Engineer: The target is a DUF2789 domain-containing protein from Alteromonadaceae: MLTENLEMKDLFLQLGLANDDESIETFISEHKGLEKSVKLEEAPFWTESQATFIRQSFFEDAEWTELIDQLDNRLR

The starting antibody Fv, with heavy (HC) and light (LC) chains each numbered sequentially, is: VH: EVQLVQSGGDLVQPGGSLRLSCAVSGFTISDFFMTWVRQAPGRGLEWVSLISISGSTKYADSVKGRFTISRDNSKNTLYLQMNSLRVEDTAVYYCARLYFGAKPGPYFDYWGQGTLVTVSS VL: DIQMTQSPSALSASVGDRVTITCQASQDISSYLNWYQQKPGKAPKLLIYDASKLQTGVPSRFSGGGSGTDFTFTISSLQPEDIATYYCHQTYTSKMTFGQGTKVELK

This is the structural model for those sequences.
């Protein structure tokens, strides 16, 4: 899979979350205001598997990293 | 109890080859990132290679193309195949587990005992 | 690649002294920094992870702090068993790097 084809809906699908545009916006709205001192992977709303995926993706510089950065910015 | 038991260190000539082994008990190696870290005599620590849970591999630039990390999940054993060895590769080699838990990470929580590789004419 | 600059390279202190070691990253690494202790002939041992969190079983005289590019490691009251070399370690990316090490000796 080429990384330029990944979209936010693909990240939400990978995380096991509803991934239509409305569901994505609802998720962000519900969790917006994450403190700057809290790492994204430590946010209380992730499952353990979701947190681990996020952390490992950043560490490996995986194909998801840019989308995870975008999500992180939108949650703050 | 967790143990990482290393073997395969030796004296080899430049250009030679050697395979290091790290036999693991107490956890399943395919559930974790596994790594090699080396330390030249009297020097600091240098990361060499890792293998991810999915089997993806990464290497330090100094060893890329010459070293291959691998694992045999049926033997719960990590390997480092070292080819085209140079004098600069002389070091104690450690295998280590790189831990990604629910807590902030990663970090090396378990290490092997180290094995000496000496590359000299 | 992310360079980790650790200082001092060596120090001598008396039992009971406060010892401080610093580590500087060449770029912002958030708090993805660990500290290890290594005694001669032994593998390193994790003391501090995530810049400031104490590993299980590590005495409370050890502490860490900082974020971004500037990190500190402190032994509040040096004990004879703390004679070792200490390393900082960044795990911001998979190309992990260590500081050069700080050898701590008794006066």
């Amino acid at each position: 899979m080429l990384t330029e084809n990944l979209e936010m809906k693909d990240l939400f699908l990978q995380l096991g979350l509803a991934n239509d545009d409305e569901s994505i916006e609802t998720f962000i709205s519900e969790h917006k205001g994450l403190e700057k001192s809290v790492k994204l992977e430590e946010a209380p709303f992730w499952t353990e598997s979701q947190a681990t995926f996020i952390r490992q993706s950043f560490f490996e510089d995986a194909e998801w990293t840019e989308l995870i950065d975008q999500l992180d910015n939108r949650l703050r | 109890e967790v143990q990482l038991v290393q073997s395969g260190g030796d004296l080899v000539q430049p250009g030679g080859s050697l395979r290091l082994s790290c036999a693991v008990s107490g956890f399943t190696i395919s559930d974790f990132f596994m790594t090699w870290v080396r330390q030249a005599p009297g020097r600091g620590l240098e990361w060499v290679s890792l293998i991810s849970i999915s089997g993806s591999t990464k290497y330090a630039d100094s060893v890329k193309g010459r070293f291959t990390i691998s694992r045999d999940n049926s033997k719960n054993t990590l390997y480092l195949q070292m080819n085209s060895l140079r004098v600069e590769d002389t070091a104690v080699y450690y295998c280590a587990r790189l831990y990604f838990g629910a807590k902030p990470g990663p970090y090396f929580d378990y290490w092997g005992q180290g094995t000496l590789v000496t590359v000299s004419s | 690649d992310i360079q980790m600059t650790q200082s001092p390279s060596a120090l001598s202190a008396s039992v009971g002294d406060r010892v401080t070691i610093t580590c500087q990253a060449s770029q912002d690494i958030s708090s993805y920094l660990n500290w290890y202790q290594q005694k001669p002939g032994k593998a390193p041992k994790l003391l501090i992870y995530d810049a400031s969190k104490l590993q299980t079983g590590v005495p409370s005289r050890f502490s860490g702090g900082g974020s971004g590019t500037d990190f500190t490691f402190t032994i509040s009251s040096l004990q004879p068993e703390d004679i070792a070399t200490y390393y900082c370690h960044q795990t911001y990316t998979s190309k992990m790097t260590f500081g050069q090490g700080t050898k701590v000796e008794l006066k």

Analyst: All structures and binding outcomes here are computed, not measured.

Engineer: Does HC F33L/S56E/P104N leave affinity intact?

Analyst: Yes, predicted affinity is about the same, so the start remains our working design. The smaller HC L33 keeps phenylalanine's packing against target F59 and E60 but loses Q56. HC E56 brings a like charge near target E60, and HC N104 loses proline's faint touch on target E42. New packing between HC K58 and target E60 may compensate.

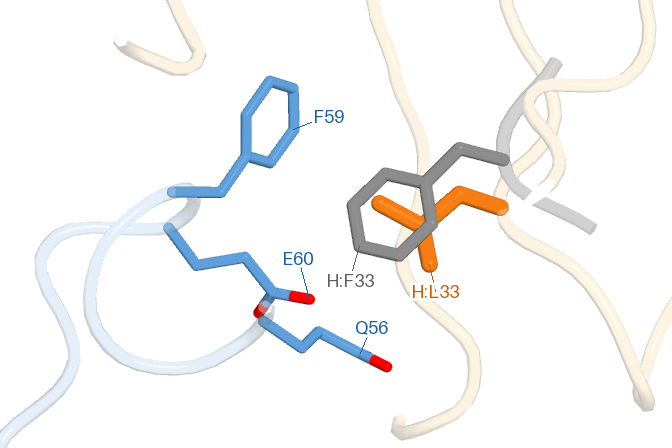
HC F33L beside target Q56, F59 and E60, with the old side chain gray, the new one orange and target residues blue. Here and below, any dashes link polar atoms that lie close in one sampled model; the description keeps to bonds found in a majority of the models.

Engineer: Would the LC S30E/T93M variant bind more weakly than the working design, or more strongly?

Analyst: Probably neither; the predictions are roughly equal, and it isn't kept. Before and after, LC 30 only grazes target K39 and LC 93 only grazes target F59. The added glutamate forms no salt bridge.

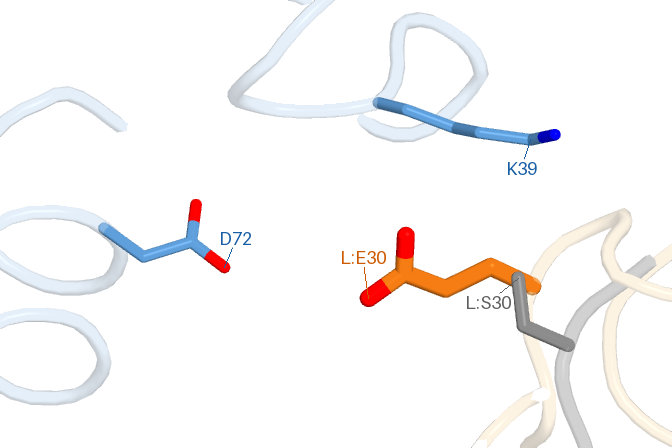
LC S30E with target K39 and D72.

Engineer: Does HC S56T/L98K do anything to binding at all?

Analyst: Yes, it greatly weakens predicted binding, leaving no reliable pose. HC S56 only brushes target E60, whereas HC L98 packs against target F59. Putting a charge against that aromatic ring is the likelier problem, though the replacements aren't separated.

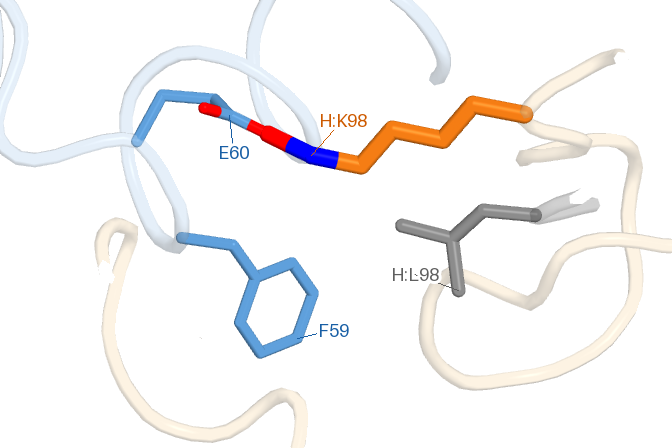
HC L98K with target F59 and E60.

Engineer: Suppose someone swaps in HC F100R and LC Y92R/S94A. Is that an upgrade?

Analyst: No, a large predicted downgrade. In the working design, HC F100 lies against target R55, Q56 and F59, LC Y92 skims target F58 and F59, and LC S94 holds target F59 through packing and a backbone hydrogen bond. The variant can't be placed confidently, but arginine at HC 100 plausibly sacrifices aromatic packing and repels target R55.

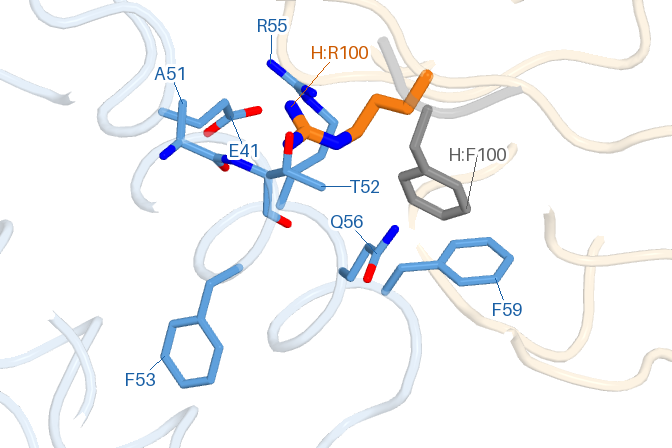
HC F100R laid onto the earlier pose, with target E41, A51, T52, F53, R55, Q56 and F59.

Engineer: Does affinity survive LC Y92M/S94K?

Analyst: No, predicted affinity drops, and the pose becomes uncertain. LC 92 loses a ring that only lightly touches the target. At LC 94, a long, charged lysine may fit poorly where serine sits close against target F59.

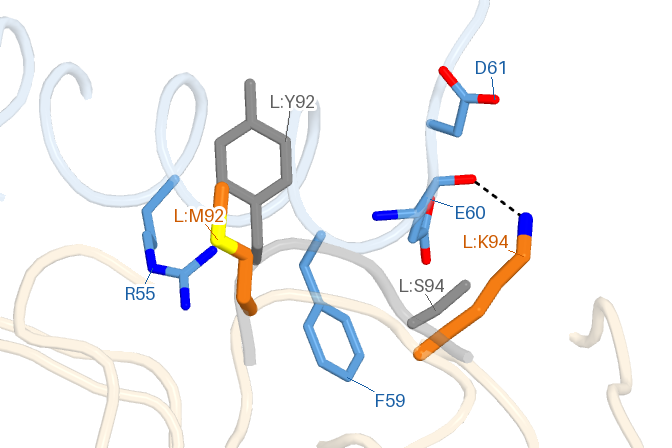
LC Y92M/S94K with target R55, F59, E60 and D61.

Engineer: Would HC K103G/P104V bind more weakly or more strongly?

Analyst: More strongly, by the predictions, and it becomes the working design. HC K103 has no stable contact, while glycine there brushes target E41, E42 and A51. HC V104 loses proline's light touch on target E42. Elsewhere, the HC G105 backbone gains a hydrogen bond to target R55, and HC K58 packs against target E60. Adding glycine and removing proline may let CDR-H3 settle against the helical surface.

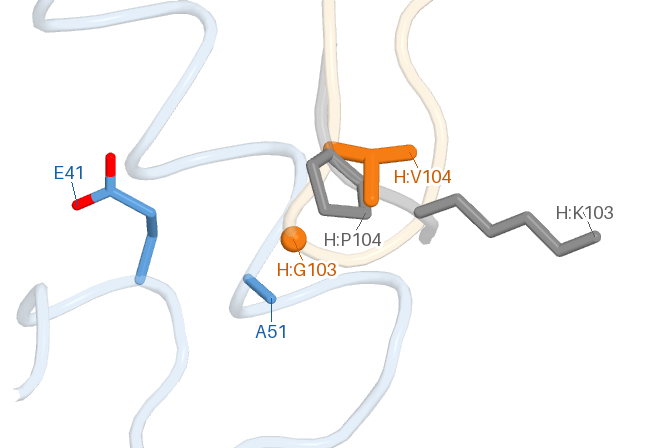
HC K103G/P104V with target E41 and A51, the old binder laid onto the new pose.

Engineer: Does HC P106A with LC Y92K affect binding at all?

Analyst: Yes, modelled binding weakens sharply, with no dependable pose. HC P106 packs against target F59, while LC Y92 now just grazes target R55. Alanine may lose both proline's packing and its restraint on the loop, but this variant alone can't assign blame.

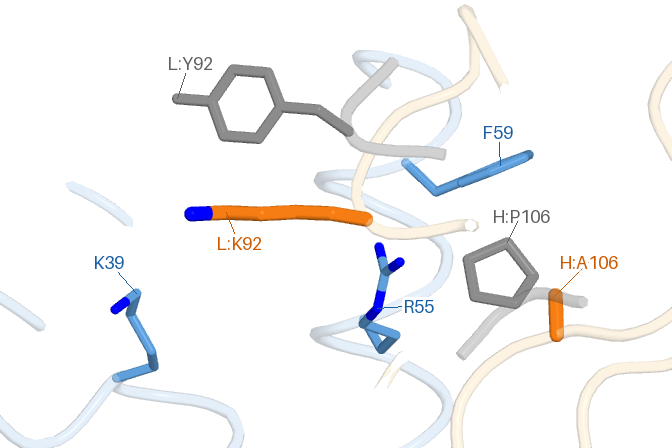
HC P106A and LC Y92K with target K39, R55 and F59.

Engineer: Would swapping in HC F33L/L98I and LC S94T be an upgrade?

Analyst: No, a predicted downgrade. HC L33 keeps target F59 but loses Q56 and E60. HC I98 loses target F59, and LC T94 bonds to that residue's backbone without serine's packing. HC K58 also releases target E60, and HC F100 loses target R55. Gains elsewhere with target E42, T52 and E60 apparently don't compensate. Shape around target F59 seems to matter even when chemistry is similar.

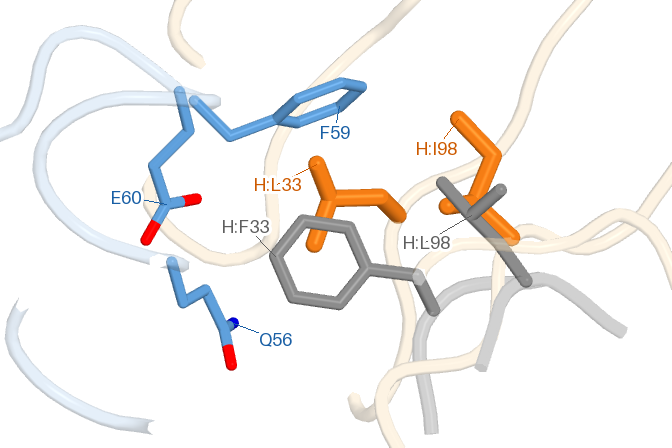
HC F33L/L98I with target Q56, F59 and E60.

Engineer: Does HC L98D/G101I leave affinity intact?

Analyst: No, predicted affinity falls steeply, and no trustworthy pose emerges. Isoleucine adds bulk where HC G101 skims target T52, and aspartate replaces the leucine against target F59. Variants with either charge at HC 98 fare badly, suggesting that it needs a nonpolar side chain.

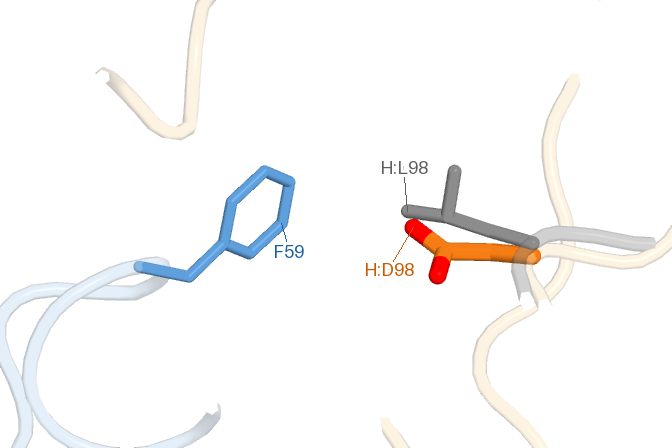
HC L98D laid onto the earlier pose, with target F59.

Engineer: Would HC P106Y with LC S30D bind more weakly or more strongly?

Analyst: Far more weakly, the model says, and it can't settle on a pose. LC S30 has only marginal contact with target K39, so suspicion falls on HC 106, where tyrosine may be too large for proline's place against target F59.

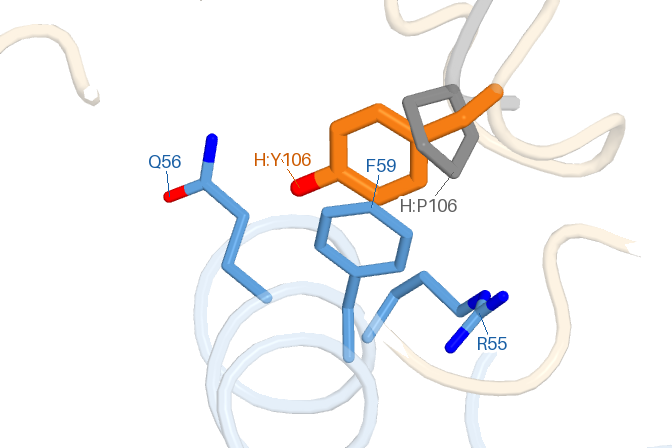
HC P106Y with target R55, Q56 and F59.

Engineer: Does HC F33Y/F100S do anything to binding?

Analyst: Yes, it greatly weakens computed binding. Both phenylalanines normally press against target Q56 and F59. Serine removes one ring, and tyrosine adds a hydroxyl to the other that could be costly to bury. With no reliable structure, either could be responsible.

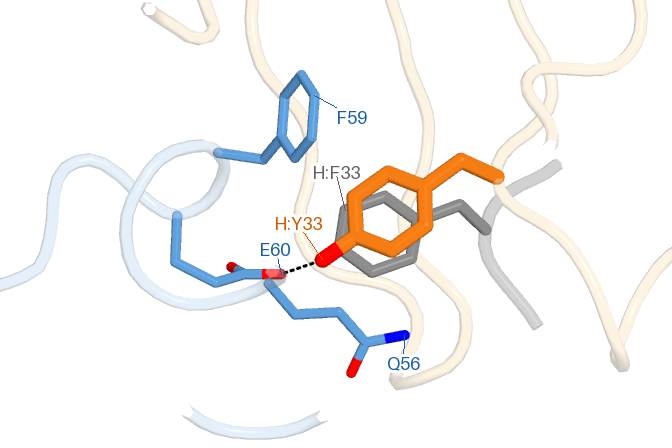
HC F33Y with target Q56, F59 and E60.

Engineer: Suppose someone swaps in HC K58H/G101D and LC Y92K. An upgrade?

Analyst: Yes, a predicted upgrade, and the new working design. HC H58 keeps lysine's packing against target E60 and hydrogen-bonds to that glutamate, where lysine bonds to its backbone. LC 92 goes from grazing target R55 to bonding with it through the binder's backbone, while HC D101 loses a faint contact with target T52. No single replacement earns the credit, but LC Y92K being tolerated here points toward HC P106A in their earlier pairing.

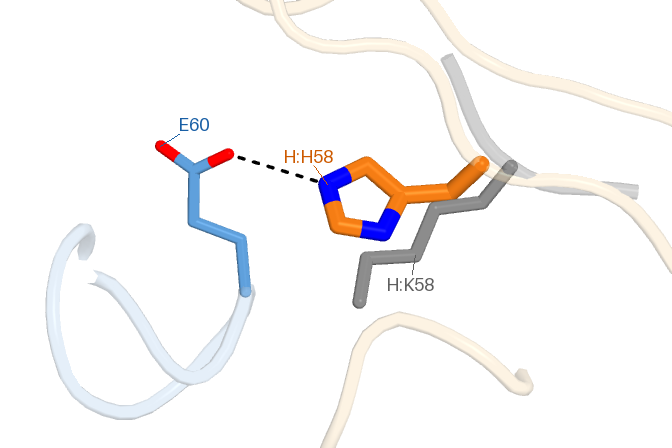
HC K58H with target E60.

Engineer: Is affinity intact after HC P106K with LC Y32W?

Analyst: No, predicted affinity drops a long way, and the binder sits differently. HC 106 leaves target F59 and merely brushes A62. LC Y32 packs against target K39 and R55 and hydrogen-bonds to E41, whereas tryptophan meets target A62 and E63. Altering two anchors together probably undoes the original fit.

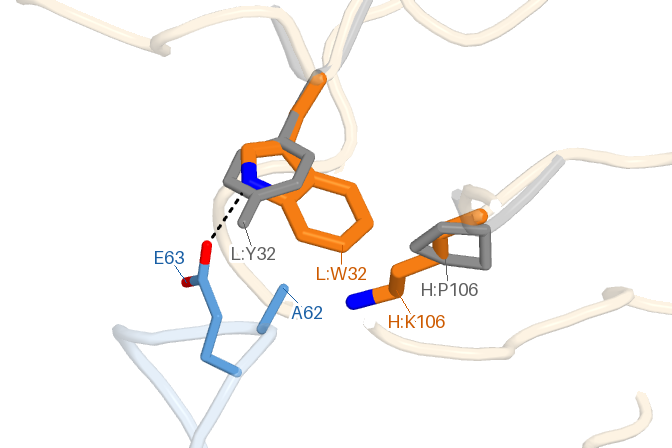
HC P106K and LC Y32W with target A62 and E63, the old binder laid onto the new pose.

Engineer: Would HC H58Y/P106A with LC S94A bind more weakly or more strongly?

Analyst: Much more weakly, as modelled. HC Y58 still packs against target E60, bonding to its backbone, and LC A94 keeps serine's contacts with target F59. But HC A106 loses target F59, HC G105 loses its bond to target R55, and HC A102 shifts from target E48 to R55. That again suggests proline supports the loop's shape.

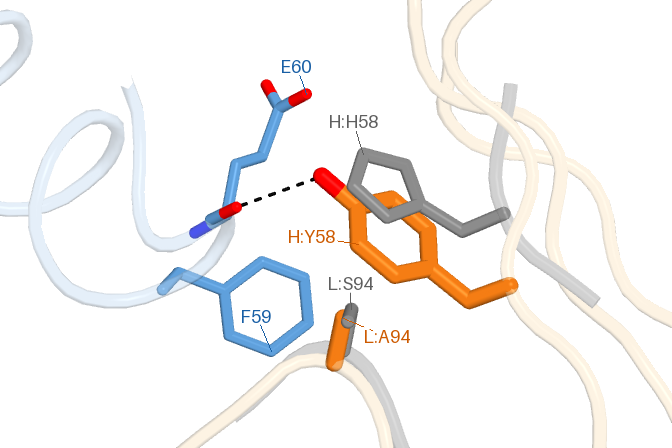
HC H58Y and LC S94A with target F59 and E60.

Engineer: Does HC H58Y with LC S94G change binding at all?

Analyst: Yes, it weakens predicted binding. Tyrosine makes the same kinds of contact with target E60 as histidine. LC G94 keeps the backbone bond to target F59 but loses the packing, so a small side chain may be better than none, though tyrosine could share the blame.

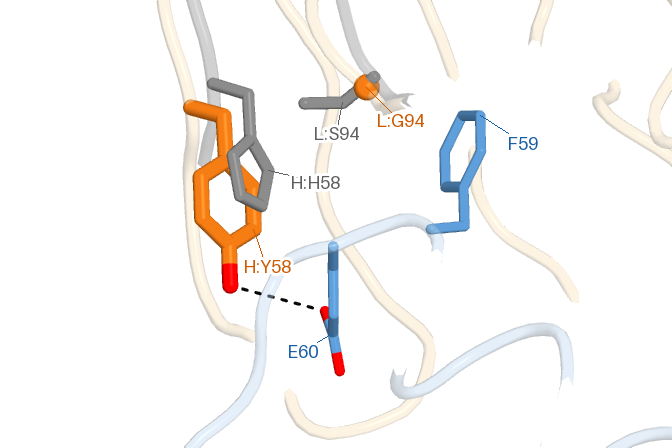
HC H58Y and LC S94G with target F59 and E60.

Engineer: Suppose HC L50F/S56V goes in. Is that an upgrade?

Analyst: No, more of a wash in the predictions, so it isn't carried forward. HC F50 packs against target F59 as leucine does, suggesting room for a larger hydrophobic group. HC V56, like serine, hardly reaches target E60.

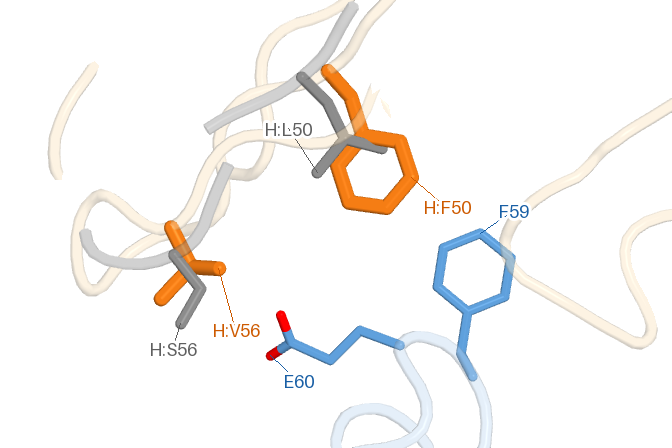
HC L50F/S56V with target F59 and E60.

Engineer: Does HC G103R with LC S94A leave affinity intact?

Analyst: No, expected affinity falls sharply. LC A94 retains both contacts with target F59, while HC 103 trades a backbone hydrogen bond to target T52 for packing against A51. The loop may need glycine's flexibility, although every variant containing LC S94A fares badly, so alanine isn't cleared.

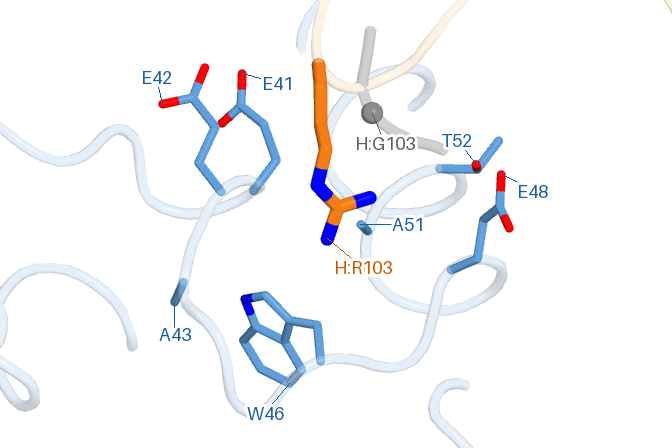
HC G103R with target E41, E42, A43, W46, E48, A51 and T52.

Engineer: Would HC G105D with LC T91V bind more weakly or more strongly?

Analyst: More strongly, the model predicts, making it the working design. HC 105 exchanges its backbone bond to target R55 for a salt bridge with K39, despite the like charge of nearby target E42. LC V91 keeps threonine's backbone bond to target R55. HC S52 and G103 gain hydrogen bonds to target E60 and Q56 respectively, and HC V104 packs against target E41. Together these may outweigh the packing that HC F100 and A102 lose with target R55 and E48.

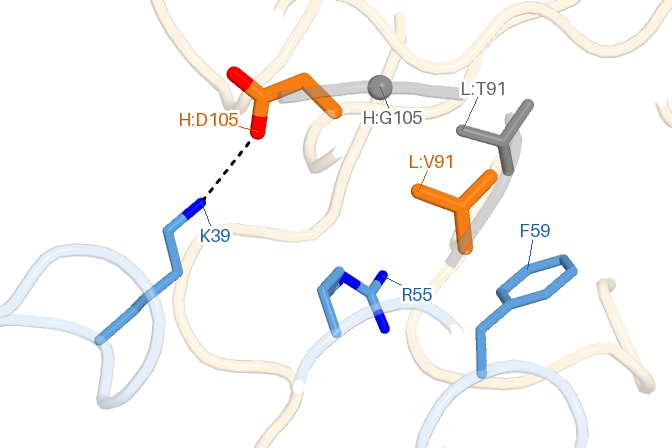
HC G105D and LC T91V with target K39, R55 and F59.

Engineer: Which design is best overall?

Analyst: That one, predicted to bind far better than the start. It carries HC K58H/G101D/K103G/P104V/G105D and LC T91V/Y92K: VH: EVQLVQSGGDLVQPGGSLRLSCAVSGFTISDFFMTWVRQAPGRGLEWVSLISISGSTHYADSVKGRFTISRDNSKNTLYLQMNSLRVEDTAVYYCARLYFDAGVDPYFDYWGQGTLVTVSS VL: DIQMTQSPSALSASVGDRVTITCQASQDISSYLNWYQQKPGKAPKLLIYDASKLQTGVPSRFSGGGSGTDFTFTISSLQPEDIATYYCHQVKTSKMTFGQGTKVELK

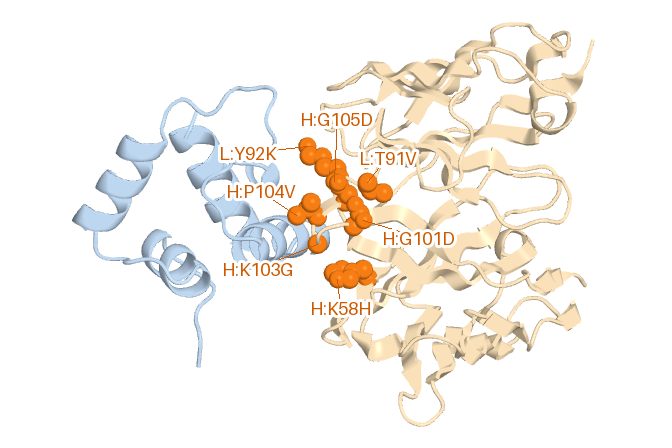
The whole final complex, with the target pale blue, the binder pale orange and side chains that differ from the start as orange spheres.

Engineer: What does this target want from a binder?

Analyst: The predictions favor a snug, largely nonpolar pocket for target F59, built from HC F33, L50, L98, F100 and P106 and LC S94 and M96. They favor keeping leucine at HC 98, phenylalanine at HC 100, proline at HC 106 and serine at LC 94, while HC 50 also accepts phenylalanine.

Around that pocket, they favor polar partners: HC S52 and H58 at target E60, HC D105 and LC S31 and D50 at target K39, and LC Y32 at target E41. Glycine at HC 103 seems to help the loop fit, and the backbones of HC V104 and LC V91 and K92 hold target R55.

They argue against adding charge to the pocket, stripping its packing or replacing HC P106. Because every variant combines replacements, each single-position preference remains an inference.